# Building a Helical Binder Against a Thermonuclease Family Protein

The surface in question is a helical patch near the end of the target chain. It mixes exposed greasy side chains with several positively charged ones, and a few acidic residues sit close by. The target is a thermonuclease family protein from Cyanobacteriota, and the sequence shown may be one domain of it.

Target sequence: MSGLILGCILLLGGCQTATVPPGKPVVVSRVTSGQTLEVLPANGQSALAERVRLLGIEAPNWQQTPWSHDAKAALEALVGSEKRVVLEPDLQPPLELEDGLSLQLAYVWQNGVLLNERLVEAGLALAVSRSPNIKYEQRLLRAQEKARLMGVGIWNPSNPMRQTPEEFRQQSRA

The binder is a small protein of three helices. Helix 1 lies away from the target, while helices 2 and 3 cover the patch.

Starting binder sequence: SKEEAKEEILSVIEKLVEESGLSESEKKEMLEMARKLANGLFTLGPRVGENNKEFRKRVIDFLKDELEEFKAEVEAR

The predicted pose of the binder on its target:
């Protein structure tokens, strides 16, 4: 027993990992909007649900129908029945909400696919740049250009979303 | 002309699609997307400060990147 353990330890240079996994594996318990998820730890430990906000995008305001509903449904479809995703943080740490839950800010990956990008590419969210969280800024901007050129979702010339979510909120306060 | 430049670019993309290993139906899908994207890019034209050579290079690079992403998506199907 001791010889096998020492043998593995003596391979120290060869057994060292050069990288940490890119993010935190989780299970999606609920999609709450086109830019928010509720998740549980993938390791099976019983824990409080955590909220995730998708970085680098802005989904339609909940009152901007039908685009808001389409965005939520698309994120549900992307997550699919597997429900397992990987959360990659950027520079901003999780925020603590008033109800004691944390809000994680993340790029969300499934099977090598960046879900933040897929939503933008489908015209279901805007690409937004908010320092310091700009890791995939150029990738998301390119996805938005594609969505605009293809005339999909928010960019559909037959039924475009004419106000950004921020513009919609500002006008609603008048 | 803008139409001649666009068709020249699409001809380059068509050659790359032919060499890609995609099925015939996948090649058709990719080429339809490429034409739609090229049409949109040429309608918008060059950005502020971008000359025609830089613009055409940007269109070619955009479409090449789309081909590579399409190939990856198809392989994952």
């Amino acid at each position: 027993m001791s010889g096998l353990i020492l043998g593995c330890i003596l391979l120290l240079g060869g057994c060292q990992t050069a990288t940490v996994p890119p993010g935190k594996p989780v299970v999606v318990s609920r999609v709450t909007s086109g830019q928010t998820l509720e998740v549980l730890p993938a390791n099976g430990q019983s824990a409080l649900a955590e909220r995730v906000r998708l970085l680098g995008i802005e989904a339609p305001n909940w009152q901007q129908t039908p685009w808001s509903h389409d965005a939520k449904a698309a994120l549900e479809a992307l997550v699919g029945s597997e429900k397992r995703v990987v959360l990659e943080p950027d520079l901003q740490p999780p925020l603590e909400l008033e109800d004691g839950l944390s809000l994680q800010l993340a790029y969300v990956w499934q099977n090598g696919v960046l879900l933040n990008e897929r939503l933008v590419e489908a015209g279901l969210a805007l690409a937004v740049s908010r320092s310091p969280n700009i890791k995939y800024e150029q990738r998301l901007l390119r996805a938005q250009e594609k969505a605009r050129l293809m005339g999909v979702g928010i960019w559909n010339p037959s039924n475009p979303m004419r106000q950004t979510p921020e513009e919609f909120r500002q006008q609603s306060r008048a | 002309s803008k139409e001649e430049a666009k068709e020249e670019i699409l001809s380059v993309i068509e050659k790359l699609v032919e060499e890609s290993g995609l099925s015939e139906s996948e090649k058709k899908e990719m080429l339809e997307m490429a034409r739609k994207l090229a049409n949109g890019l040429f309608t918008l034209g060059p950005r502020v400060g971008e000359n025609n050579k830089e613009f055409r290079k940007r269109v070619i690079d955009f479409l090449k990147d789309e081909l590579e992403e399409f190939k990856a998506e198809v392989e994952a199907r």

In the starting model, the binder's helix 2 lays M33, K36, L37 and L41 along the target's L149 and M150, with L37 also reaching the target's K146. Helix 3 brings F62 against the target's E145, K146 and L149, and E66 forms salt bridges with the target's R142 and K146. Binder E69 pairs with the target's R142 too, and binder R47, in the loop between the helices, pairs with the target's E145. Binder E66 and E69 also lie near acidic target residues, E121 for both and E117 for E69.

Everything here is computed, not measured: the structures are models, and "stronger" or "weaker" reflects how favorably a structure prediction model rates each mutant's interface. Each mutant is built on the running best, the most favorably rated design so far. Try to guess each outcome before reading on.

## Helix 2 over the target's L149

The first substitution is L to F at position 41, in the middle of helix 2. L41 rests against the target's L149. The mutant comes out far ahead of the starting design in the prediction, and F41 is carried forward. F41 still sits on the target's L149, and nearby F62 now also contacts the target's R142. Binder E66 and E69 are no longer modelled close to the target's acidic residues. A likely reason for the gain is that a larger aromatic ring covers more of the greasy surface.

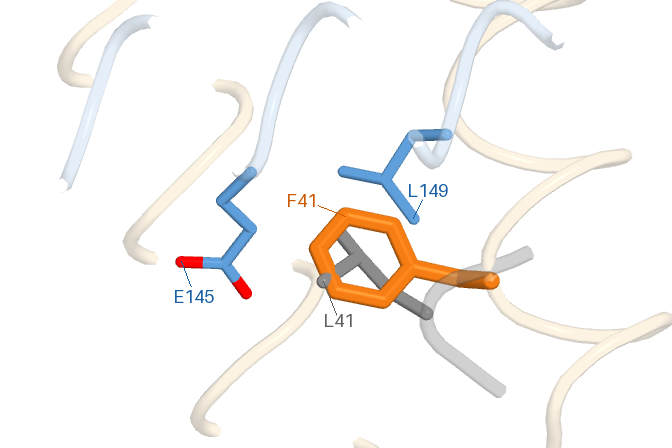
Close-up of L41F, with the old side chain in gray, the new one in orange, and the target's E145 and L149 in blue. Dashes in these pictures mark polar contacts in a single prediction; the text goes by what most predictions agree on, which may be fewer bonds.

The next mutant combines K to S at position 27 with F to E at position 62. K27, early in helix 2, has no lasting contact with the target. F62, on helix 3, lies against the target's R142, E145, K146 and L149, and its backbone hydrogen-bonds to R142. This mutant scores far below the running best, which stays unchanged. The model no longer places the binder reliably, so no new contacts can be read. Putting a charged side chain where a ring met the target's L149 probably hurts, though the pair leaves the share of each substitution open.

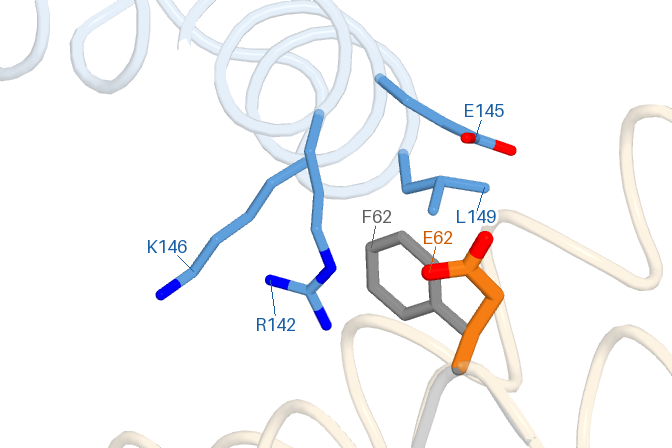
Close-up of F62E, laid onto the earlier design's pose, with the target's R142, E145, K146 and L149.

## The M150 end and the outer helix

Position 33, on helix 2, changes from M to L. In the running best, M33 makes only marginal contact with the target's K146. The mutant is expected to bind about as strongly as the running best, so M33 is kept. L33 now rests against the target's M150. Both side chains are greasy and similar in size, which may be why the swap matters so little.

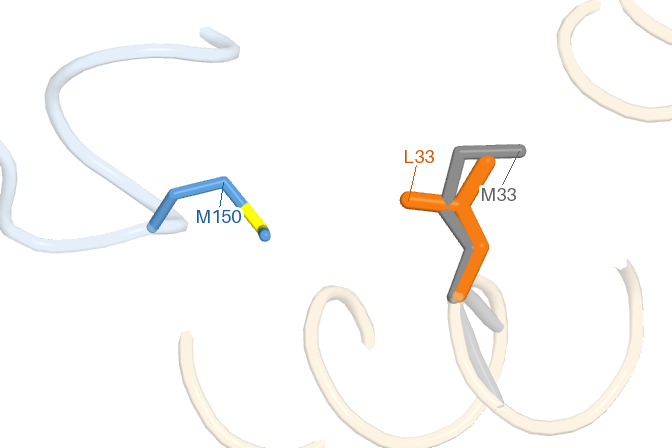
Close-up of M33L, with the old binder laid onto the new pose and the target's M150 drawn.

Position 14, on helix 1, goes from E to K, a full reversal of charge. E14 has no lasting contact with the target. The prediction shows no real change, and E14 stays. K14 makes no lasting contact either, so the charge here is probably too remote to matter.

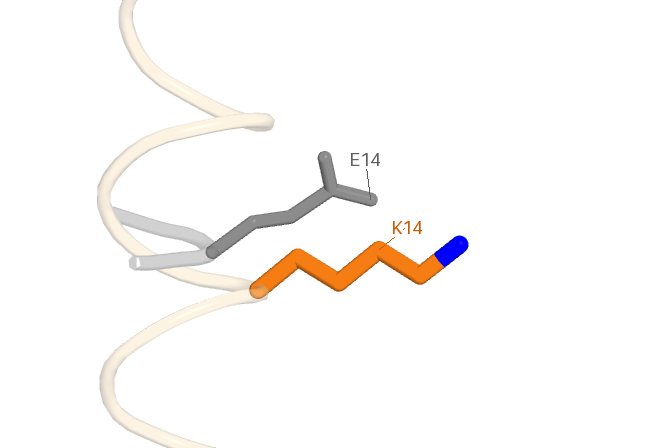
Close-up of E14K; no target residue is close enough to be drawn.

## The greasy core: L37 and F62

Two substitutions come together here: L to Q at position 37 and F to Y at position 62. L37, on helix 2, sits against the target's L149 and M150, and F62 covers R142, E145, K146 and L149 of the target. The pair is predicted to diminish binding severely, and neither change is kept. Again the model finds no dependable placement. A polar side chain against the target's greasy L149 and M150 is one suspect, but this mutant alone cannot separate it from the new tyrosine.

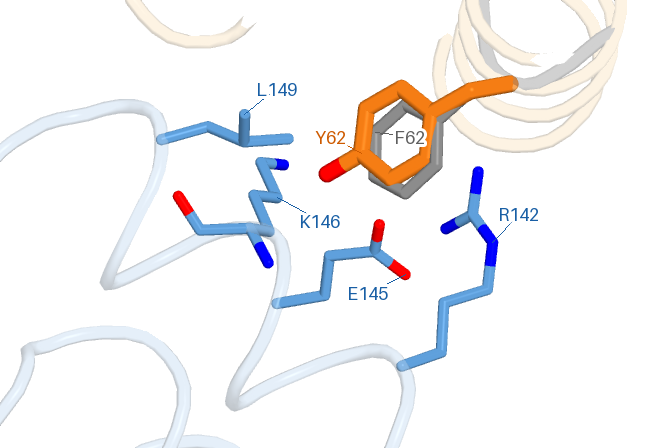
Close-up of F62Y from the double mutant, laid onto the earlier design's pose, with the target's R142, E145, K146 and L149.

Now F to Y at position 62 is made alone, starting from the same F62 contacts. This mutant scores level with the running best, and F62 is retained. Y62 still lies against the target's R142, E145 and L149, though its contact with K146 is gone. Tyrosine keeps the aromatic ring, which probably preserves most of the fit. The result also points to L37Q as the likely source of the double mutant's predicted loss.

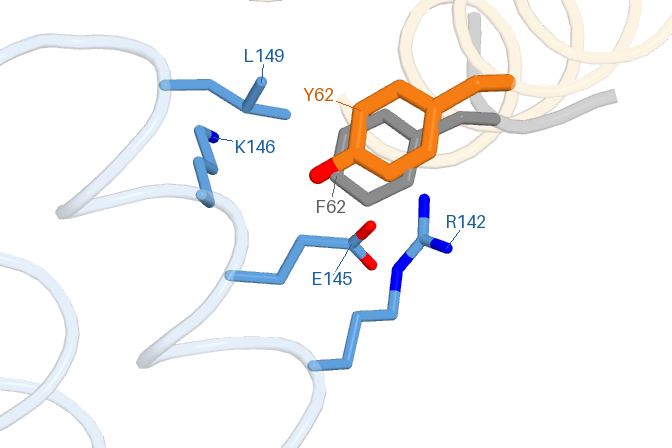
Close-up of F62Y made alone, with the target's R142, E145, K146 and L149.

## The R148 edge and the F62 pocket

Position 44, near the end of helix 2, changes from L to Y. L44 only grazes the target's R148 and L149. The mutant is predicted to boost binding by a clear margin, and Y44 joins F41 in the running best. Y44 makes a fuller contact with the target's R148. A broad aromatic ring can lie well against an arginine side chain, a plausible source of the gain.

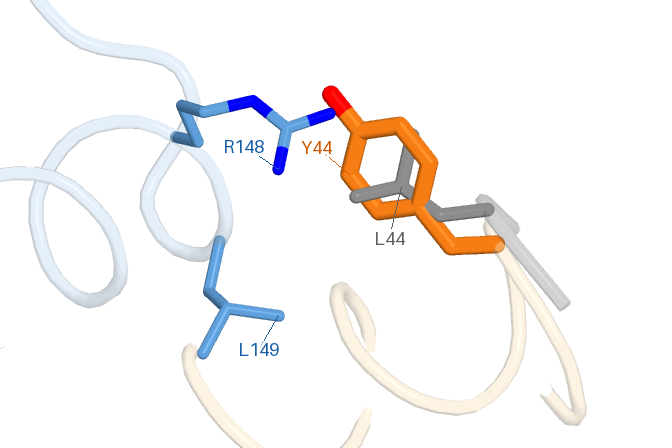
Close-up of L44Y, with the target's R148 and L149.

Back on helix 3, F62 is replaced by K. The phenylalanine still spans the target's R142, E145, K146 and L149. The lysine mutant is expected to be a much weaker binder, and F62 remains. The modelled complex loses its reliable placement, so K62 has no contacts to interpret. A positive charge next to the target's R142 and K146 is likely to be unwelcome, and the ring is lost as well.

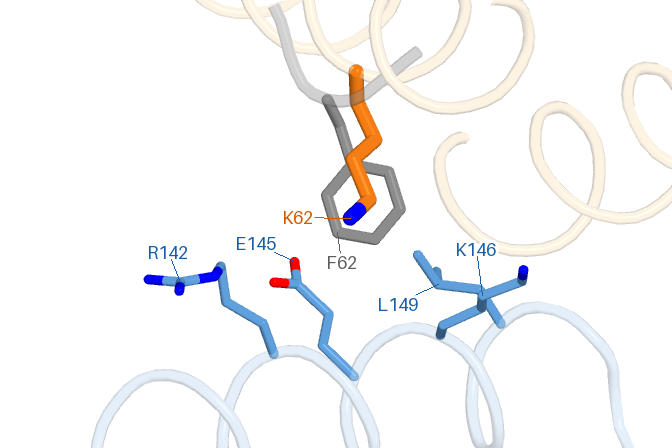
Close-up of F62K, with the target's R142, E145, K146 and L149.

## Helix 3 beside the target's R142

This mutant joins V to E at position 12 with E to L at position 69. V12, on helix 1, has no lasting contact with the target, while E69, on helix 3, forms a salt bridge with the target's R142. The mutant comes out plainly ahead in the prediction, and both E12 and L69 are carried forward. E12 still has no lasting contact, and L69 touches the target's R142 only lightly. The contacts do not explain a gain that arrives with the loss of a salt bridge, nor do they show which substitution brings it.

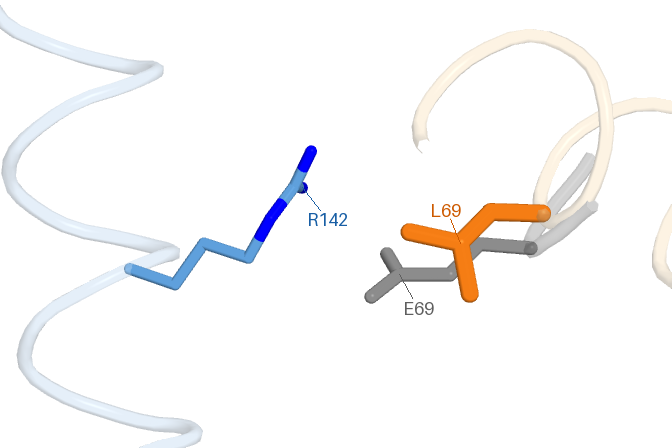
Close-up of E69L, with the target's R142.

Next, D to E at position 65 is paired with E to A at position 75, both on helix 3. D65 has only slight contact with the target's R142, and E75 has none that lasts. The mutant holds even with the running best, which is left as it was. E65 gains both packing and a salt bridge with the target's R142, but neighboring E66 loses its packing against that same arginine. One contact may simply be traded for another.

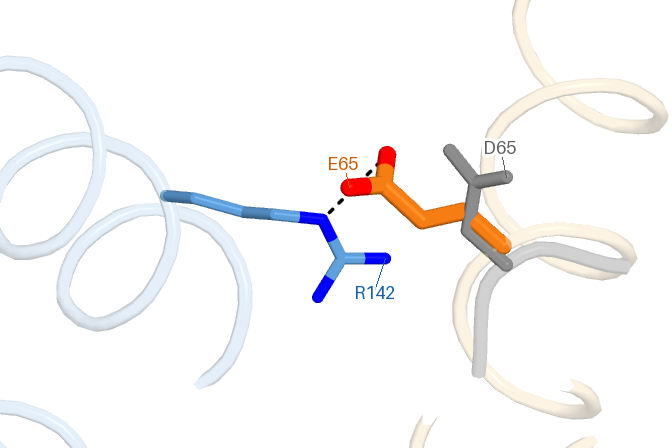
Close-up of D65E from the double mutant, with the target's R142.

D to E at position 65 is then tested alone, from the same slight contact with the target's R142. Its predicted strength is again about equal to that of the running best, and D65 stays. The same exchange appears: E65 takes up the target's R142 while E66 loses packing there. This fits the idea of a trade with no net benefit.

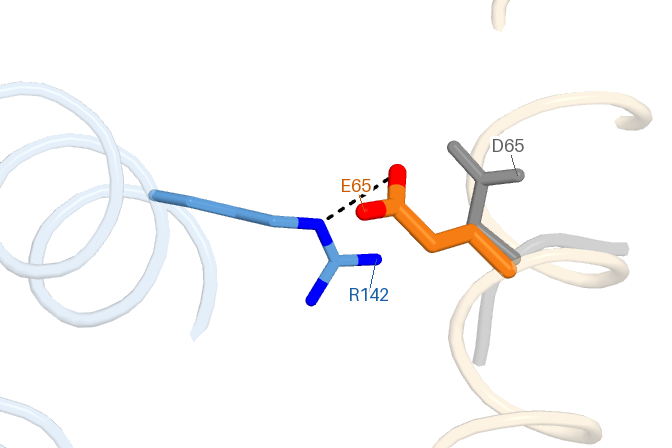
Close-up of D65E made alone, with the target's R142.

## Helix 2's end and the neighboring loop

Two substitutions meet here: Y to R at position 44 and R to T at position 47. Y44 lies against the target's R148, and loop residue R47 is only marginally in contact with the target's E145. The mutant scores below the running best, so both changes are dropped. R44 hydrogen-bonds to the backbone of the target's R148 and contacts L149, but it also places like charges close together at R148. T47 has no lasting contact, the binder's pose shifts, and E66 loses packing against the target's R142. Charge repulsion is a reasonable suspect, though the effects of the two substitutions cannot be separated.

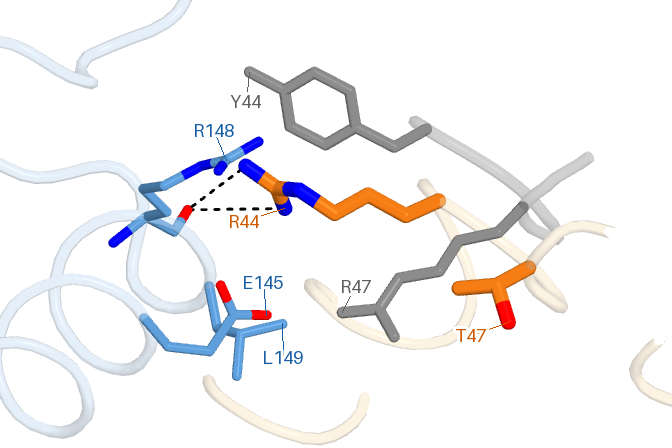
Close-up of Y44R and R47T, with the target's E145, R148 and L149.

On helix 3, F to V at position 62 is combined with L to V at position 69. F62 has its broad contact with the target's R142, E145, K146 and L149, and L69 lightly touches R142. The mutant falls far behind in the prediction, and the running best keeps F62 and L69. Neither valine makes a lasting contact, and E66 no longer packs against the target's R142. Valine is probably too small to replace the ring at position 62, but the smaller side chain at 69 may contribute.

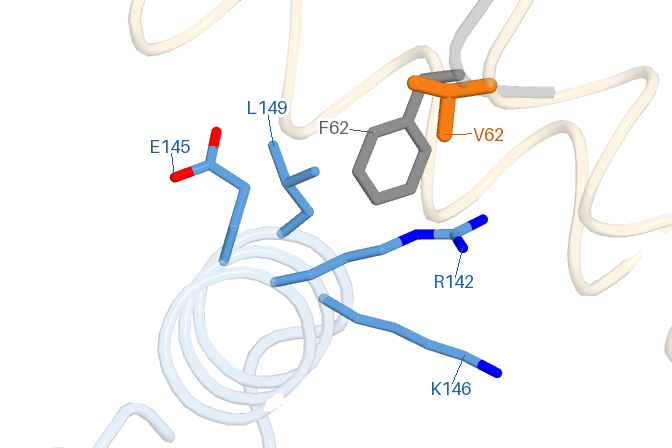
Close-up of F62V, with the target's R142, E145, K146 and L149.

## K36 and the far side of the binder

Position 36, on helix 2, changes from K to F. K36 lies along the target's M150. The mutant is expected to be a far weaker binder, and K36 is kept. F36 still rests against M150, while E66, on the other helix, loses packing against the target's R142. These contacts do not account for so large a drop.

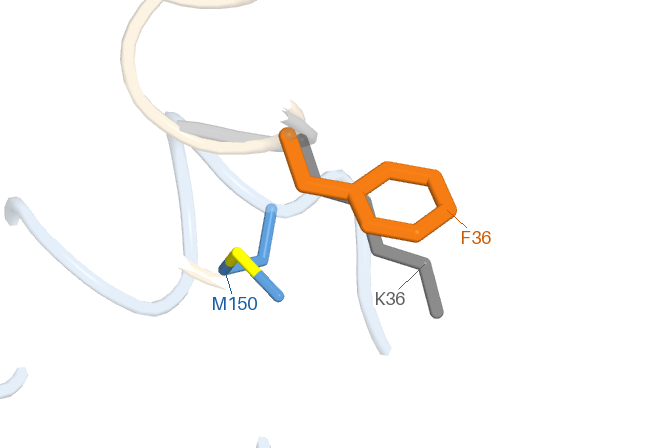
Close-up of K36F, with the target's M150.

Position 5, on helix 1, goes from A to L. A5 has no lasting contact with the target. The mutant is predicted to bind about as well as the running best, and A5 remains. L5 also stays out of contact, so the added bulk probably has nothing on the target to act on.

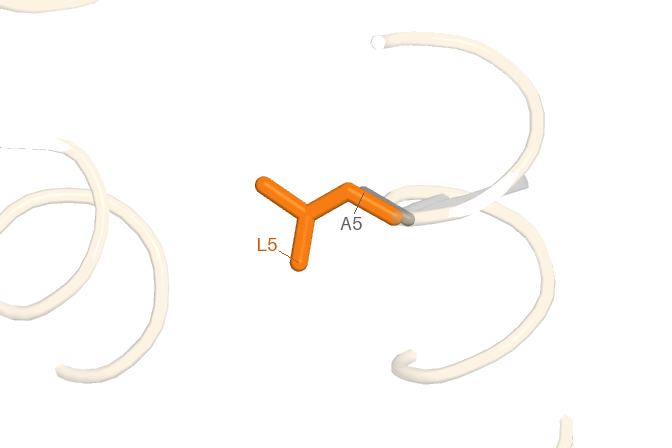
Close-up of A5L; no target residue is close enough to be drawn.

## E66 between two positive charges

E66, on helix 3, is shortened to D. The glutamate packs against the target's R142 and K146 and forms salt bridges with both. The mutant drops far below the running best in the prediction, and E66 is retained. D66 keeps both modelled salt bridges but no longer packs against K146, while M33 and L69 gain contacts with the target's K146 and R142. The shorter side chain may fit less well, but the surviving contacts leave much of the loss unexplained.

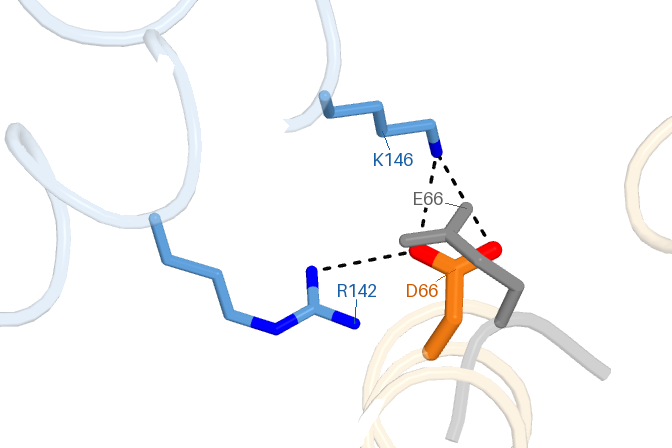
Close-up of E66D, with the target's R142 and K146.

Here K to L at position 36 is combined with E to A at position 66. K36 lies along the target's M150, and E66 holds its salt bridges to R142 and K146. The pair is predicted to weaken binding greatly, and both original residues stay. The binder has no dependable placement in the model. Alanine cannot form E66's salt bridges, a likely part of the problem, but the contribution of L36 is not isolated.

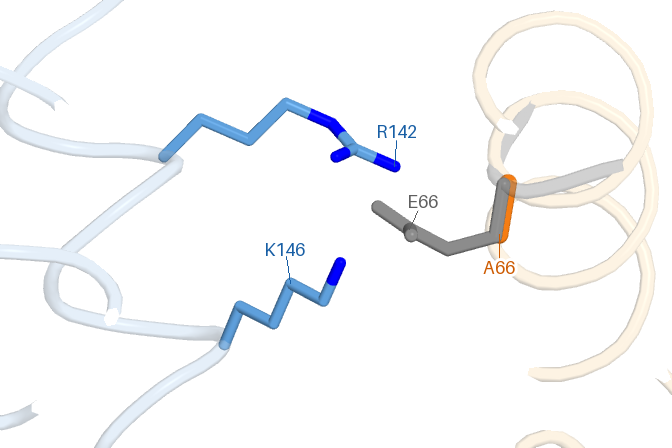
Close-up of E66A, laid onto the earlier design's pose, with the target's R142 and K146.

Position 75, near the end of helix 3, changes from E to A by itself. E75 has no lasting contact with the target. The prediction barely distinguishes the mutant from the running best, and E75 stays. A75 is equally out of reach, which probably explains the indifference.

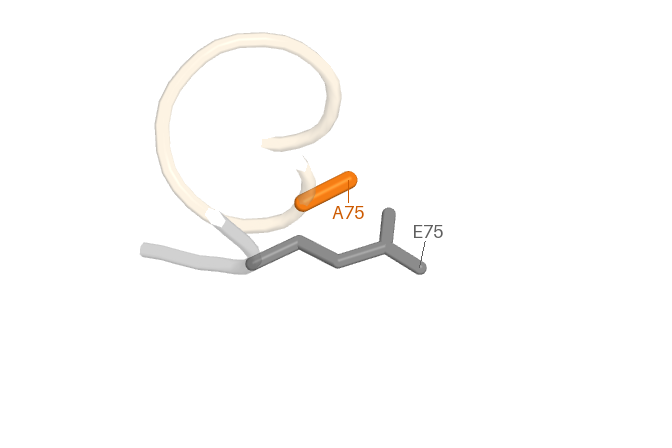
Close-up of E75A; no target residue is close enough to be drawn.

## The resulting binder

The overall best design carries V12E, L41F, L44Y and E69L, and its predicted binding is far stronger than that of the starting design.

Final binder sequence: SKEEAKEEILSEIEKLVEESGLSESEKKEMLEMARKLANGFFTYGPRVGENNKEFRKRVIDFLKDELELFKAEVEAR

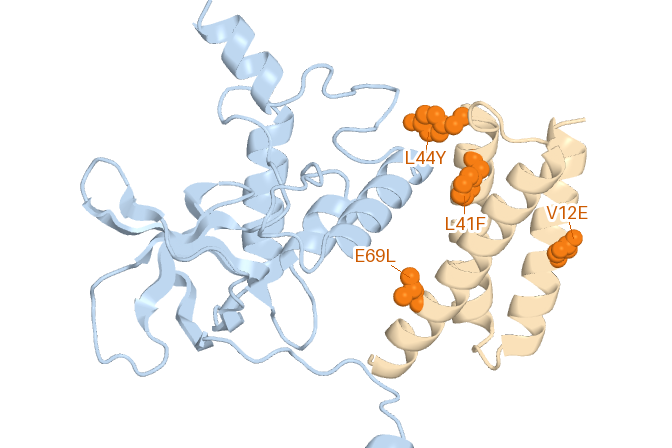
The whole final complex, with the target in pale blue, the binder in pale orange, and the side chains that differ from the start as orange spheres.

## What this target wants from a binder

The predictions favor a greasy, partly aromatic face on helix 2. Position 37 should stay greasy to meet the target's L149 and M150, since glutamine there is the likely cause of a large predicted loss. Position 33 accepts either methionine or leucine. At position 41, phenylalanine is favored over leucine against the target's L149. At position 44, tyrosine suits the target's R148 better than leucine does; arginine looks unpromising, though it was tried only alongside a loop change.

On helix 3, position 62 calls for an aromatic ring. Phenylalanine and tyrosine are rated alike, lysine does badly, and glutamate and valine do badly in combination with other changes. Position 66 favors glutamate, which reaches the target's R142 and K146. Even aspartate is costly there, so negative charge alone is not enough.

Lysine is the choice to keep at position 36, although the contacts do not show why. Position 69 remains open: leucine arrives with a gain, but together with V12E. Adding a salt bridge is not automatically a benefit either, as D65E shows. Finally, the substitutions tested alone at positions 5, 14 and 75, out of the target's reach, change little, so the predictions favor spending effort on the residues that face the patch.